Recognition of a carrier domain-containing protein by a nanobody

The target was a carrier domain-containing protein, or possibly one domain of it, and the binder was a nanobody of 121 residues.

Target sequence: MEAKIKRVMSEVLGIDETLITDNTSPETIESWDSLKQMNLIVAFEEEFDIELSDEDISEMLNYKLIVEVIKEK

Starting nanobody: EVQLVESGGGLVKPGGSLRLSCAASGFTVSDLIMAWFRQAPGKEREFVSAITIRGYKFYVDSVKGRFTISRDNAKNSLYLQMNSLRAEDTAVYYCAASDEQFNPPIEFDYWGQGTLVTVSS

Predicted starting complex, target first:
Amino acid sequence: MEAKIKRVMSEVLGIDETLITDNTSPETIESWDSLKQMNLIVAFEEEFDIELSDEDISEMLNYKLIVEVIKEK
Amino acid sequence: EVQLVESGGGLVKPGGSLRLSCAASGFTVSDLIMAWFRQAPGKEREFVSAITIRGYKFYVDSVKGRFTISRDNAKNSLYLQMNSLRAEDTAVYYCAASDEQFNPPIEFDYWGQGTLVTVSS
Repeated sequence: MEAKIKRVMSEVLGIDETLITDNTSPETIESWDSLKQMNLIVAFEEEFDIELSDEDISEMLNYKLIVEVIKEK
Repeated sequence: EVQLVESGGGLVKPGGSLRLSCAASGFTVSDLIMAWFRQAPGKEREFVSAITIRGYKFYVDSVKGRFTISRDNAKNSLYLQMNSLRAEDTAVYYCAASDEQFNPPIEFDYWGQGTLVTVSS
């Protein structure tokens, strides 16, 4: 699960997976703008065959929180 | 054939409001990812806002709280409500659609002709 999440983030954000830590967020990654956030949400729903609500998306504030939201689906 | 036709642009003073419309044909607006982009003279086209098939809405930081994207399935149209307009919002605004169901990064293959928004005293 976590390896797949990091792979998706690397592909969408254009960053090395090794840069992804618990606190990695739009504030720490210059390339993580709103268009990239849209791409991440679409990619996560497809990769994990899940449905993310507006509440789920609002809670996905960094890598650690993204993992926690996806685990609960 | 997919077609996108923008309207609603014009001249407005700073602090004013405009609503842009994008009439779609050849597809249903809820079946594709749709977006607004803008291009100021001499600059590259930039992302403004998008709405996904599931209805999620995204905005560039500079317009958050001022612009609202929406769609109307009955009129098969996409809208951009622009409030509290600033000189920096002056640009040609384009409606766009992606015919890819899913393939990040999302590529927009269909574009309208654009509608000019001028924000000036």

The site centred on a helical stretch of the target, where nonpolar Leu35, Met38, Ile41 and Val42 lay among polar Ser34, Gln37 and Asn39. Glu11 and Val12 formed one flank. The other held Glu45, the loop from Ile50 to Ser53, and Asp54 and Ile57 just beyond it.

Numbering is sequential along each chain and follows no antibody scheme. All structures and binding outcomes described here were computed, and none was measured. Each candidate was made from, and compared with, the best design so far, called the reference.

1. F58Y/F102N altered two aromatic residues of the starting nanobody. Phe58, in CDR2, lay against target Gln37, Met38 and Ile41, and Phe102, in CDR3, against target Val42 and Glu46. The candidate came out about level in the prediction and was not kept. Tyr58 retained only Met38, and Asn102 had no steady partner. Binder Arg54 gained a hydrogen bond to the backbone of target Leu52, which may have helped offset the lost packing.

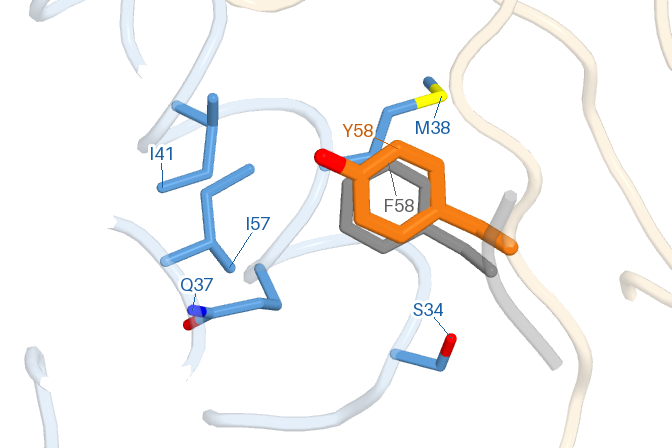
F58Y beside target Gln37, Met38 and Ile41, with the old side chain gray, the new one orange and target residues blue. Each close-up shows one of several predicted models, with close polar atoms joined by dashes; some don't hold up in repeat predictions, and the text doesn't count them.

2. Q101R/F102G/P105S lay wholly in CDR3, where Gln101 had no lasting contact, Phe102 met target Val42 and Glu46, and Pro105 grazed target Asn39. The prediction was essentially unchanged, and the reference stayed. Arg101 and Gly102 only brushed Glu46, as Ser105 did Asn39. The ring at position 102 therefore seemed dispensable.

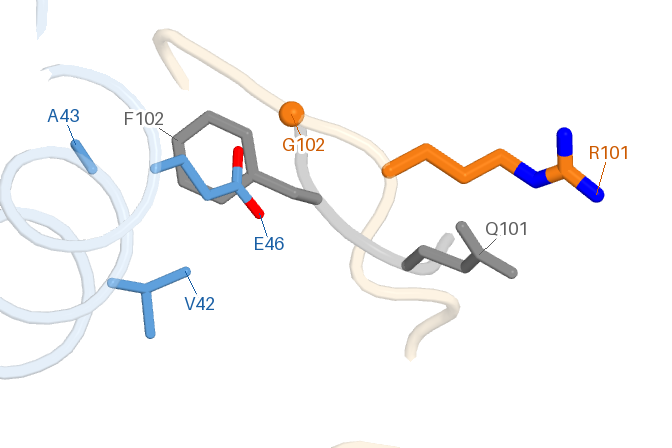
F102G and Q101R near target Val42, Ala43 and Glu46.

3. Y56H/N103S/P105S combined a CDR2 substitution with two at CDR3 positions that had little or no contact. Binder Tyr56 rested against target Ile41, Glu45, Leu52 and Ile57, hydrogen-bonding to Glu45 and the Leu52 backbone. This candidate came out far ahead in the prediction and became the reference. His56 kept both bonds, added one to target Asp54 and packed against target Ser53 and Ile57, although binder Ile106 lost its backbone bond to target Asn39. A compact ring with two nitrogens plausibly suited this acidic flank, but the serines may have contributed.

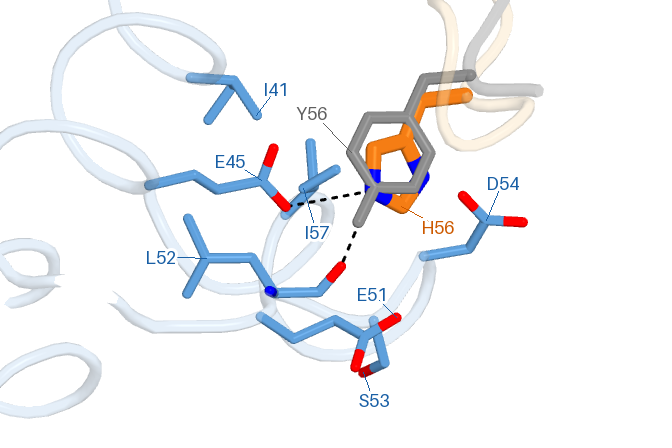
Y56H among target Glu45, Leu52, Ser53, Asp54 and Ile57.

4. L32F/I53R/F102G changed one residue in each CDR. Of the three, only Phe102 had a steady partner, target Glu46. The prediction put the candidate ahead, and all three substitutions were carried forward. None of the new residues held a contact, but the binder's framework Phe37 now met target Leu35. The benefit may have been indirect, through altered seating or the attraction of an added positive charge to an acidic target.

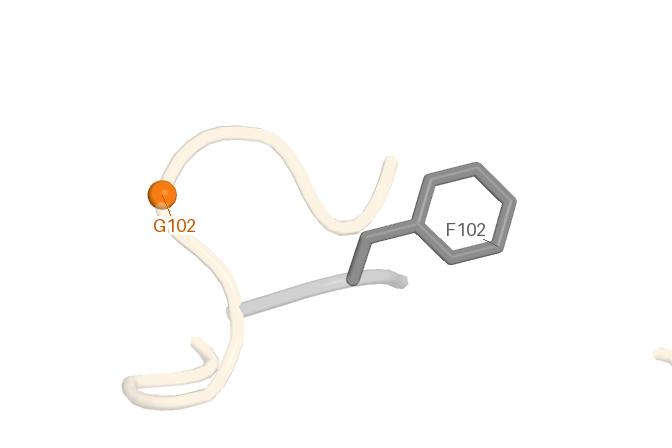
F102G, with the old binder laid onto the new pose and no target residue near enough to draw.

5. In H56Y/P104S, the residues replaced were His56, hydrogen-bonded to target Asp54 and the Leu52 backbone, and Pro104 of CDR3, which lay on target Glu11 and Val12. The pair fell far behind in the prediction. Tyr56 touched only target Ile57, Ser104 exchanged the proline's packing for a backbone bond to target Asn39, and binder Phe37 left target Leu35. Either substitution could have been costly.

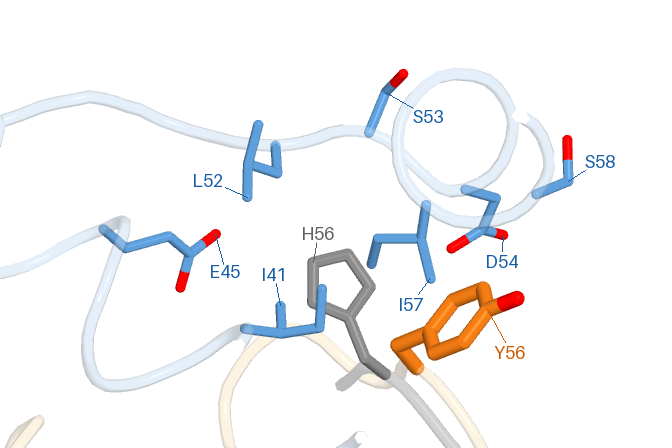
H56Y beside target Leu52, Asp54 and Ile57.

6. E100V/S105H concerned the fringe of the CDR3 contact, where Glu100 grazed target Val42 and Ser105 had no regular partner. The candidate was predicted neither ahead nor behind, and was set aside. Val100 made no steady contact, while His105 bonded to the backbone of target Glu11. A peripheral hydrogen bond often just replaces one to water, which may explain the lack of gain.

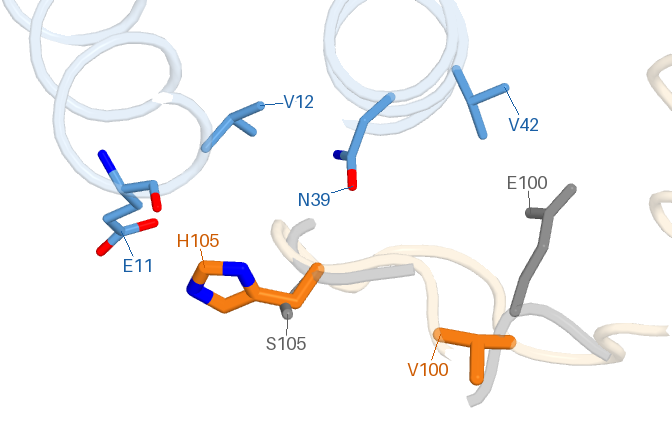
S105H and E100V with target Glu11, Val12, Asn39 and Val42.

7. H56Y/S98D/E100V replaced the histidine bonded to target Asp54, together with two CDR3 residues that had at most a glancing contact. It came out far behind in the prediction. Tyr56 packed broadly and bonded to the target backbone at Leu52 and Ser53, yet the Asp54 bond was gone, as was the contact of binder Phe37 with target Leu35. Because E100V had been tolerated in candidate 6, suspicion fell on the tyrosine or on the added charge of Asp98.

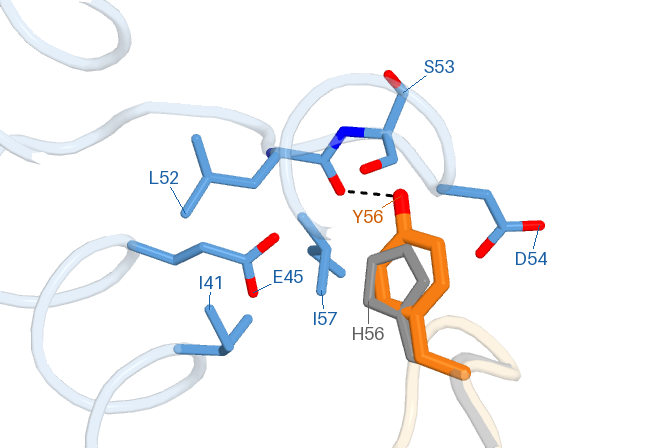
H56Y against target Leu52, Ser53, Asp54 and Ile57.

8. I33V/F58L shortened two side chains around target Met38: Ile33 of CDR1, and Phe58, which also covered target Gln37 and Ile41. The prediction placed it far behind. No reliable binding pose emerged, so new contacts could not be read. The smaller residues may have left the methionine poorly enclosed.

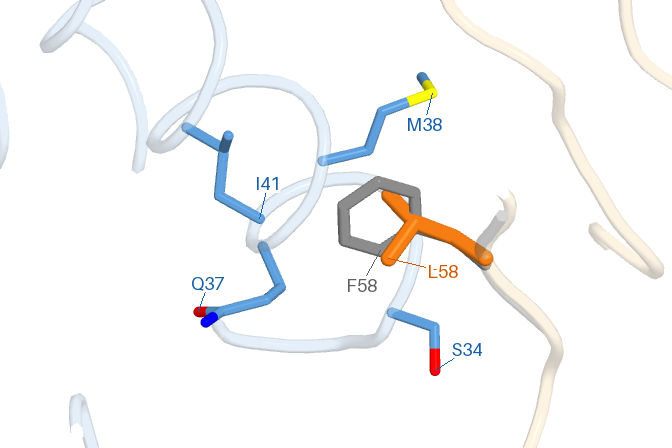
F58L with target Ser34, Gln37, Met38 and Ile41.

9. T52I/I106Q exchanged Thr52 of CDR2, which touched target Met38, and Ile106 of CDR3, which spanned target Met38, Asn39 and Val42. This candidate came out behind in the prediction. Ile52 reached both Met38 and Val42, but Gln106 kept only Asn39. A polar amide was probably a poor replacement over this nonpolar patch, though its effect was not isolated.

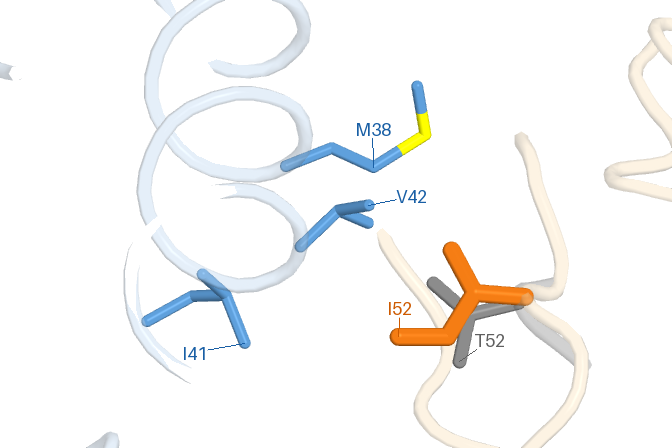
T52I next to target Met38, Ile41 and Val42.

10. I33F/A50K/T52Y enlarged three binder residues facing target Met38. Ile33 and Thr52 pressed against it, and Ala50, in CDR2, just reached it. The result lay far behind in the prediction, with no dependable pose. Two rings and a lysine probably crowded the space that the methionine occupied.

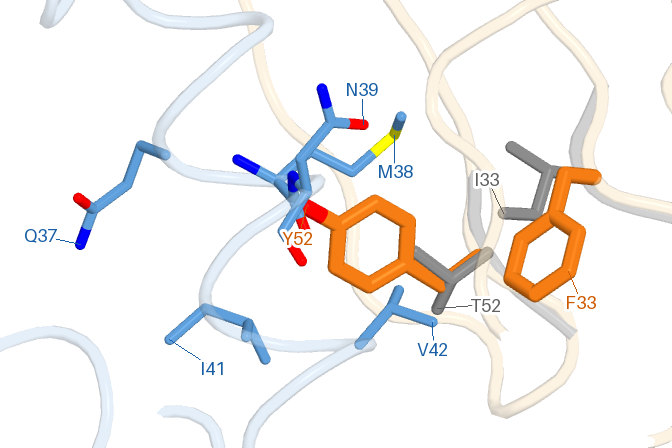
T52Y and I33F around target Met38 and Val42, with the variant laid onto the earlier design's pose.

11. I33Y/Y59N/P104L involved all three CDRs. Ile33 touched target Met38, Tyr59 bonded through its backbone to target Ser34, and Pro104 lay on target Glu11 and Val12. In the prediction it finished behind the reference. Asn59 and Leu104 preserved the old contacts, and Leu104 added a backbone bond to target Asn39. Tyr33, however, met target Val42 instead of Met38, and binder Phe37 lost target Leu35, suggesting that the larger ring disturbed the central fit.

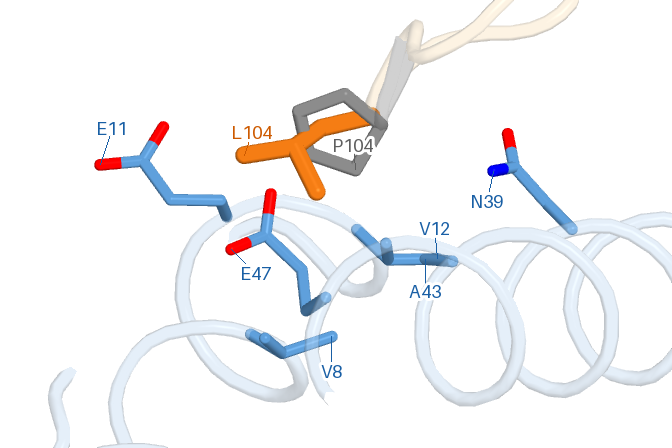
P104L near target Glu11, Val12 and Asn39.

12. H56Y/E100L replaced the histidine bonded to target Leu52 and Asp54 and the glutamate that skimmed target Val42. The candidate came out behind in the prediction. Leu100 made firmer contact with Val42, but Tyr56 lay on target Asp54 and Ile57 without either hydrogen bond, and binder Phe37 lost its contact. The added nonpolar packing apparently did not cover these losses.

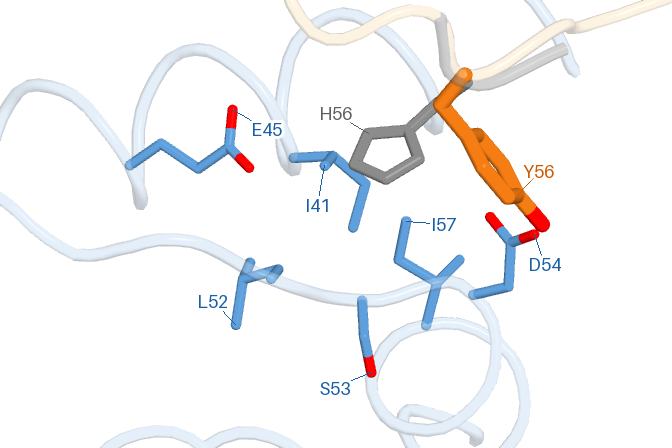
H56Y alongside target Leu52, Asp54 and Ile57.

13. T52L/F58M put flexible nonpolar chains in place of two CDR2 residues touching target Met38, with Phe58 also meeting target Gln37 and Ile41. The prediction left it far behind and gave no trustworthy pose. Nonpolar character alone seemed insufficient here, and the small size of threonine or the flat face of phenylalanine may have mattered.

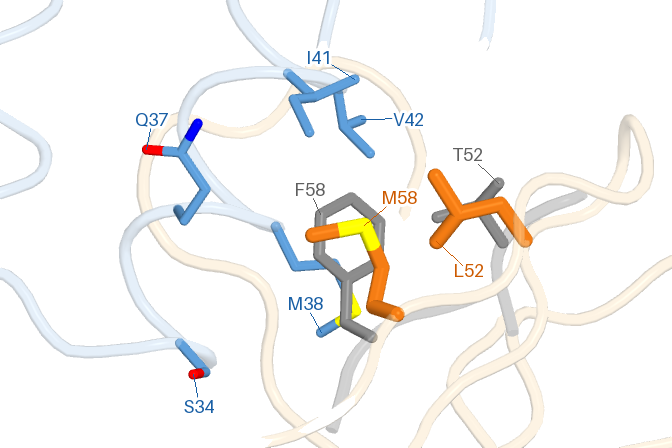
F58M and T52L with target Gln37, Met38, Ile41 and Val42.

14. R54L/F58N/Y59L altered three kinds of CDR2 contact: the salt bridges of Arg54 to target Glu45 and Glu51, the packing of Phe58 around target Met38, and the backbone bond of Tyr59 to target Ser34. It came out far behind in the prediction and could not be placed on the target with confidence. Removing a complementary charge and an aromatic surface together was a likely cause.

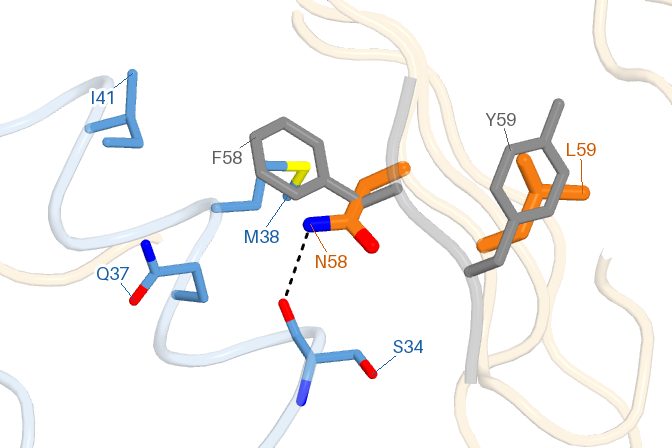
F58N and Y59L facing target Ser34, Gln37, Met38 and Ile41.

15. F32Y/H56Y/E100L repeated candidate 12, replacing the residues beside target Asp54 and Val42, and added a substitution at Phe32, which had no steady contact. The prediction ranked it behind. Tyr32 stayed unengaged, Leu100 met Val42, and Tyr56 this time kept the bond to the target's Leu52 backbone. The Asp54 bond and the contact of binder Phe37 were again missing, and offered the more consistent explanation.

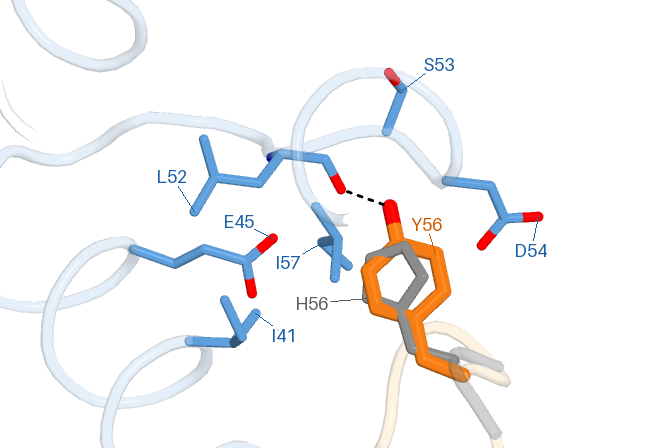
H56Y with target Leu52, Ser53, Asp54 and Ile57.

16. I33L/Y59R/I106V changed both binder isoleucines on target Met38, of which Ile106 also touched target Asn39 and Val42, and the tyrosine whose backbone bonded to target Ser34. The candidate ended far behind in the prediction. Leu33 and Arg59 kept their predecessors' contacts, but Val106 reached only Asn39. Binder Gln101 picked up Val42, while Phe37 lost target Leu35. As in candidate 9, reduced nonpolar coverage by position 106 was a plausible contributor.

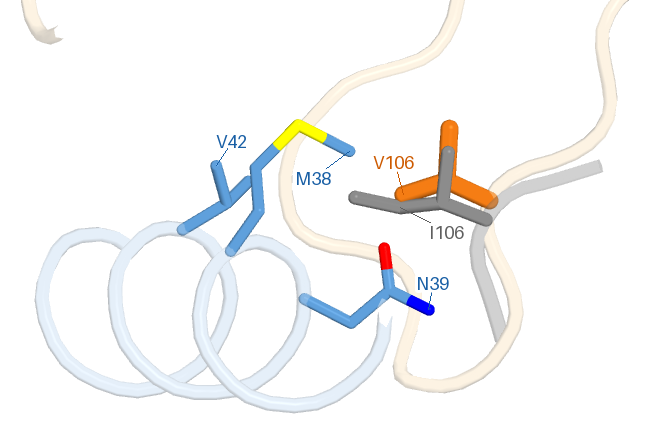
I106V beside target Met38, Asn39 and Val42.

17. H56Y/Q101R/S105D replaced the histidine bonded to target Asp54 and placed charges at two unengaged CDR3 positions. It came out far behind in the prediction. Asp105 formed a salt bridge with target Lys36, and Arg101 brushed target Glu46. Tyr56 lacked the Asp54 bond, however, and binder Phe37, Phe47 and Phe58 lost target Leu35, Ser34 and Ile41 respectively. The new ion pair apparently could not compensate for looser seating along the helix.

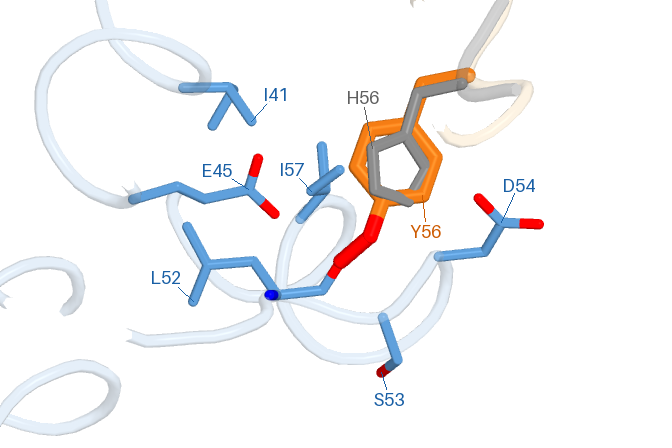
H56Y among target Ile41, Leu52, Asp54 and Ile57.

18. D99S/E100P removed two neighbouring acids from CDR3. Asp99 had no lasting contact, and Glu100 only grazed target Val42. This candidate came out ahead in the prediction and replaced candidate 4 as the reference. Neither new residue engaged the target steadily, but binder Phe108 now lay against target Leu35. Less repulsion from the acidic target, or a loop stiffened by proline, could have accounted for the gain.

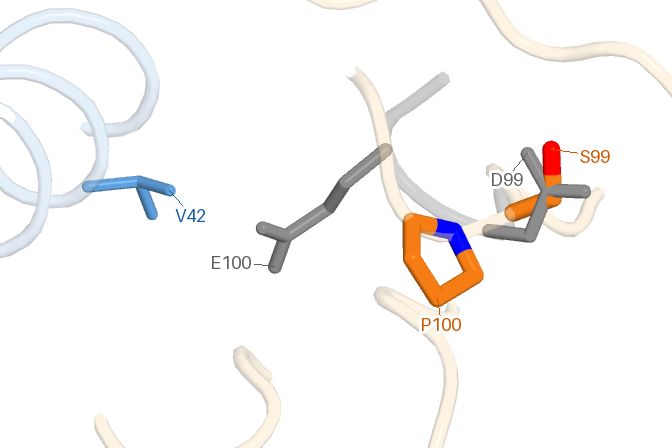
E100P and D99S near target Val42.

19. F32Y/K57T/F58Y changed two residues without steady contacts, in CDR1 and CDR2, and added a hydroxyl to the ring lying on target Gln37, Met38 and Ile41. The prediction put it far behind. Tyr58 lost Ile41, while binder Thr52, Ile106 and Phe108 lost target Val42, Met38 and Leu35 respectively. F58Y had been tolerated in candidate 1, so the cost may have depended on the changed background or come from the accompanying substitutions.

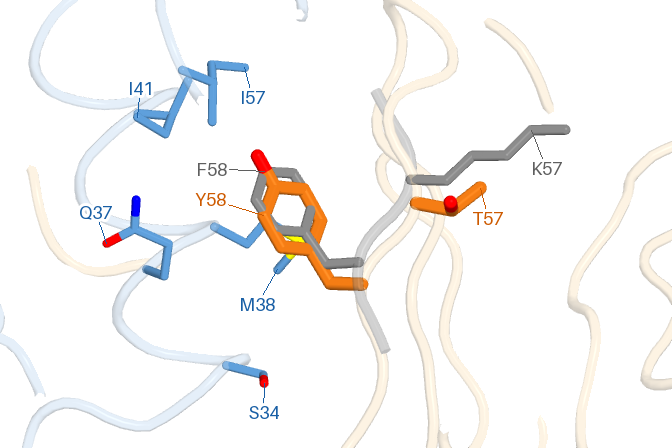
F58Y and K57T with target Gln37, Met38, Ile41 and Ile57.

The best design overall was candidate 18, which came out far ahead of the starting nanobody in the prediction and had a confidently modelled interface. It carried L32F/I53R/Y56H/D99S/E100P/F102G/N103S/P105S.

Final sequence: EVQLVESGGGLVKPGGSLRLSCAASGFTVSDFIMAWFRQAPGKEREFVSAITRRGHKFYVDSVKGRFTISRDNAKNSLYLQMNSLRAEDTAVYYCAASSPQGSPSIEFDYWGQGTLVTVSS

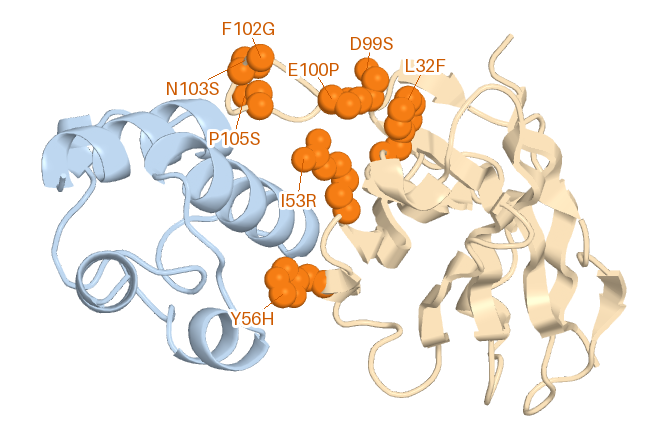
The whole final complex, with the target pale blue, the binder pale orange and side chains that differ from the start as orange spheres.

Against this target, the predictions favored a close, largely nonpolar fit around Met38 and its helical neighbours. The binder supplied it with isoleucines at 33 and 106, small Ala50 and Thr52, and the ring of Phe58, while Phe37, Phe47 and Phe108 covered target Leu35. Binder backbone groups added hydrogen bonds, from position 59 to target Ser34 and from 104 and 106 to target Asn39.

On the acidic flank, the predictions favored binder Arg54 opposite target Glu45 and Glu51, and His56 bonded to target Asp54 and the Leu52 backbone. Every candidate that restored Tyr56 fell behind, although that substitution was never made alone. The other retained substitutions lay outside direct contact, and the groups that added positive charge or removed negative charge from those positions in candidates 4 and 18 came with more packing on target Leu35.

The predictions argued against enlarging, shortening or reshaping several residues around target Met38 at once, and against giving up central packing for a peripheral hydrogen bond or salt bridge. Since the substitutions always came in groups, these preferences for individual positions remained inferences.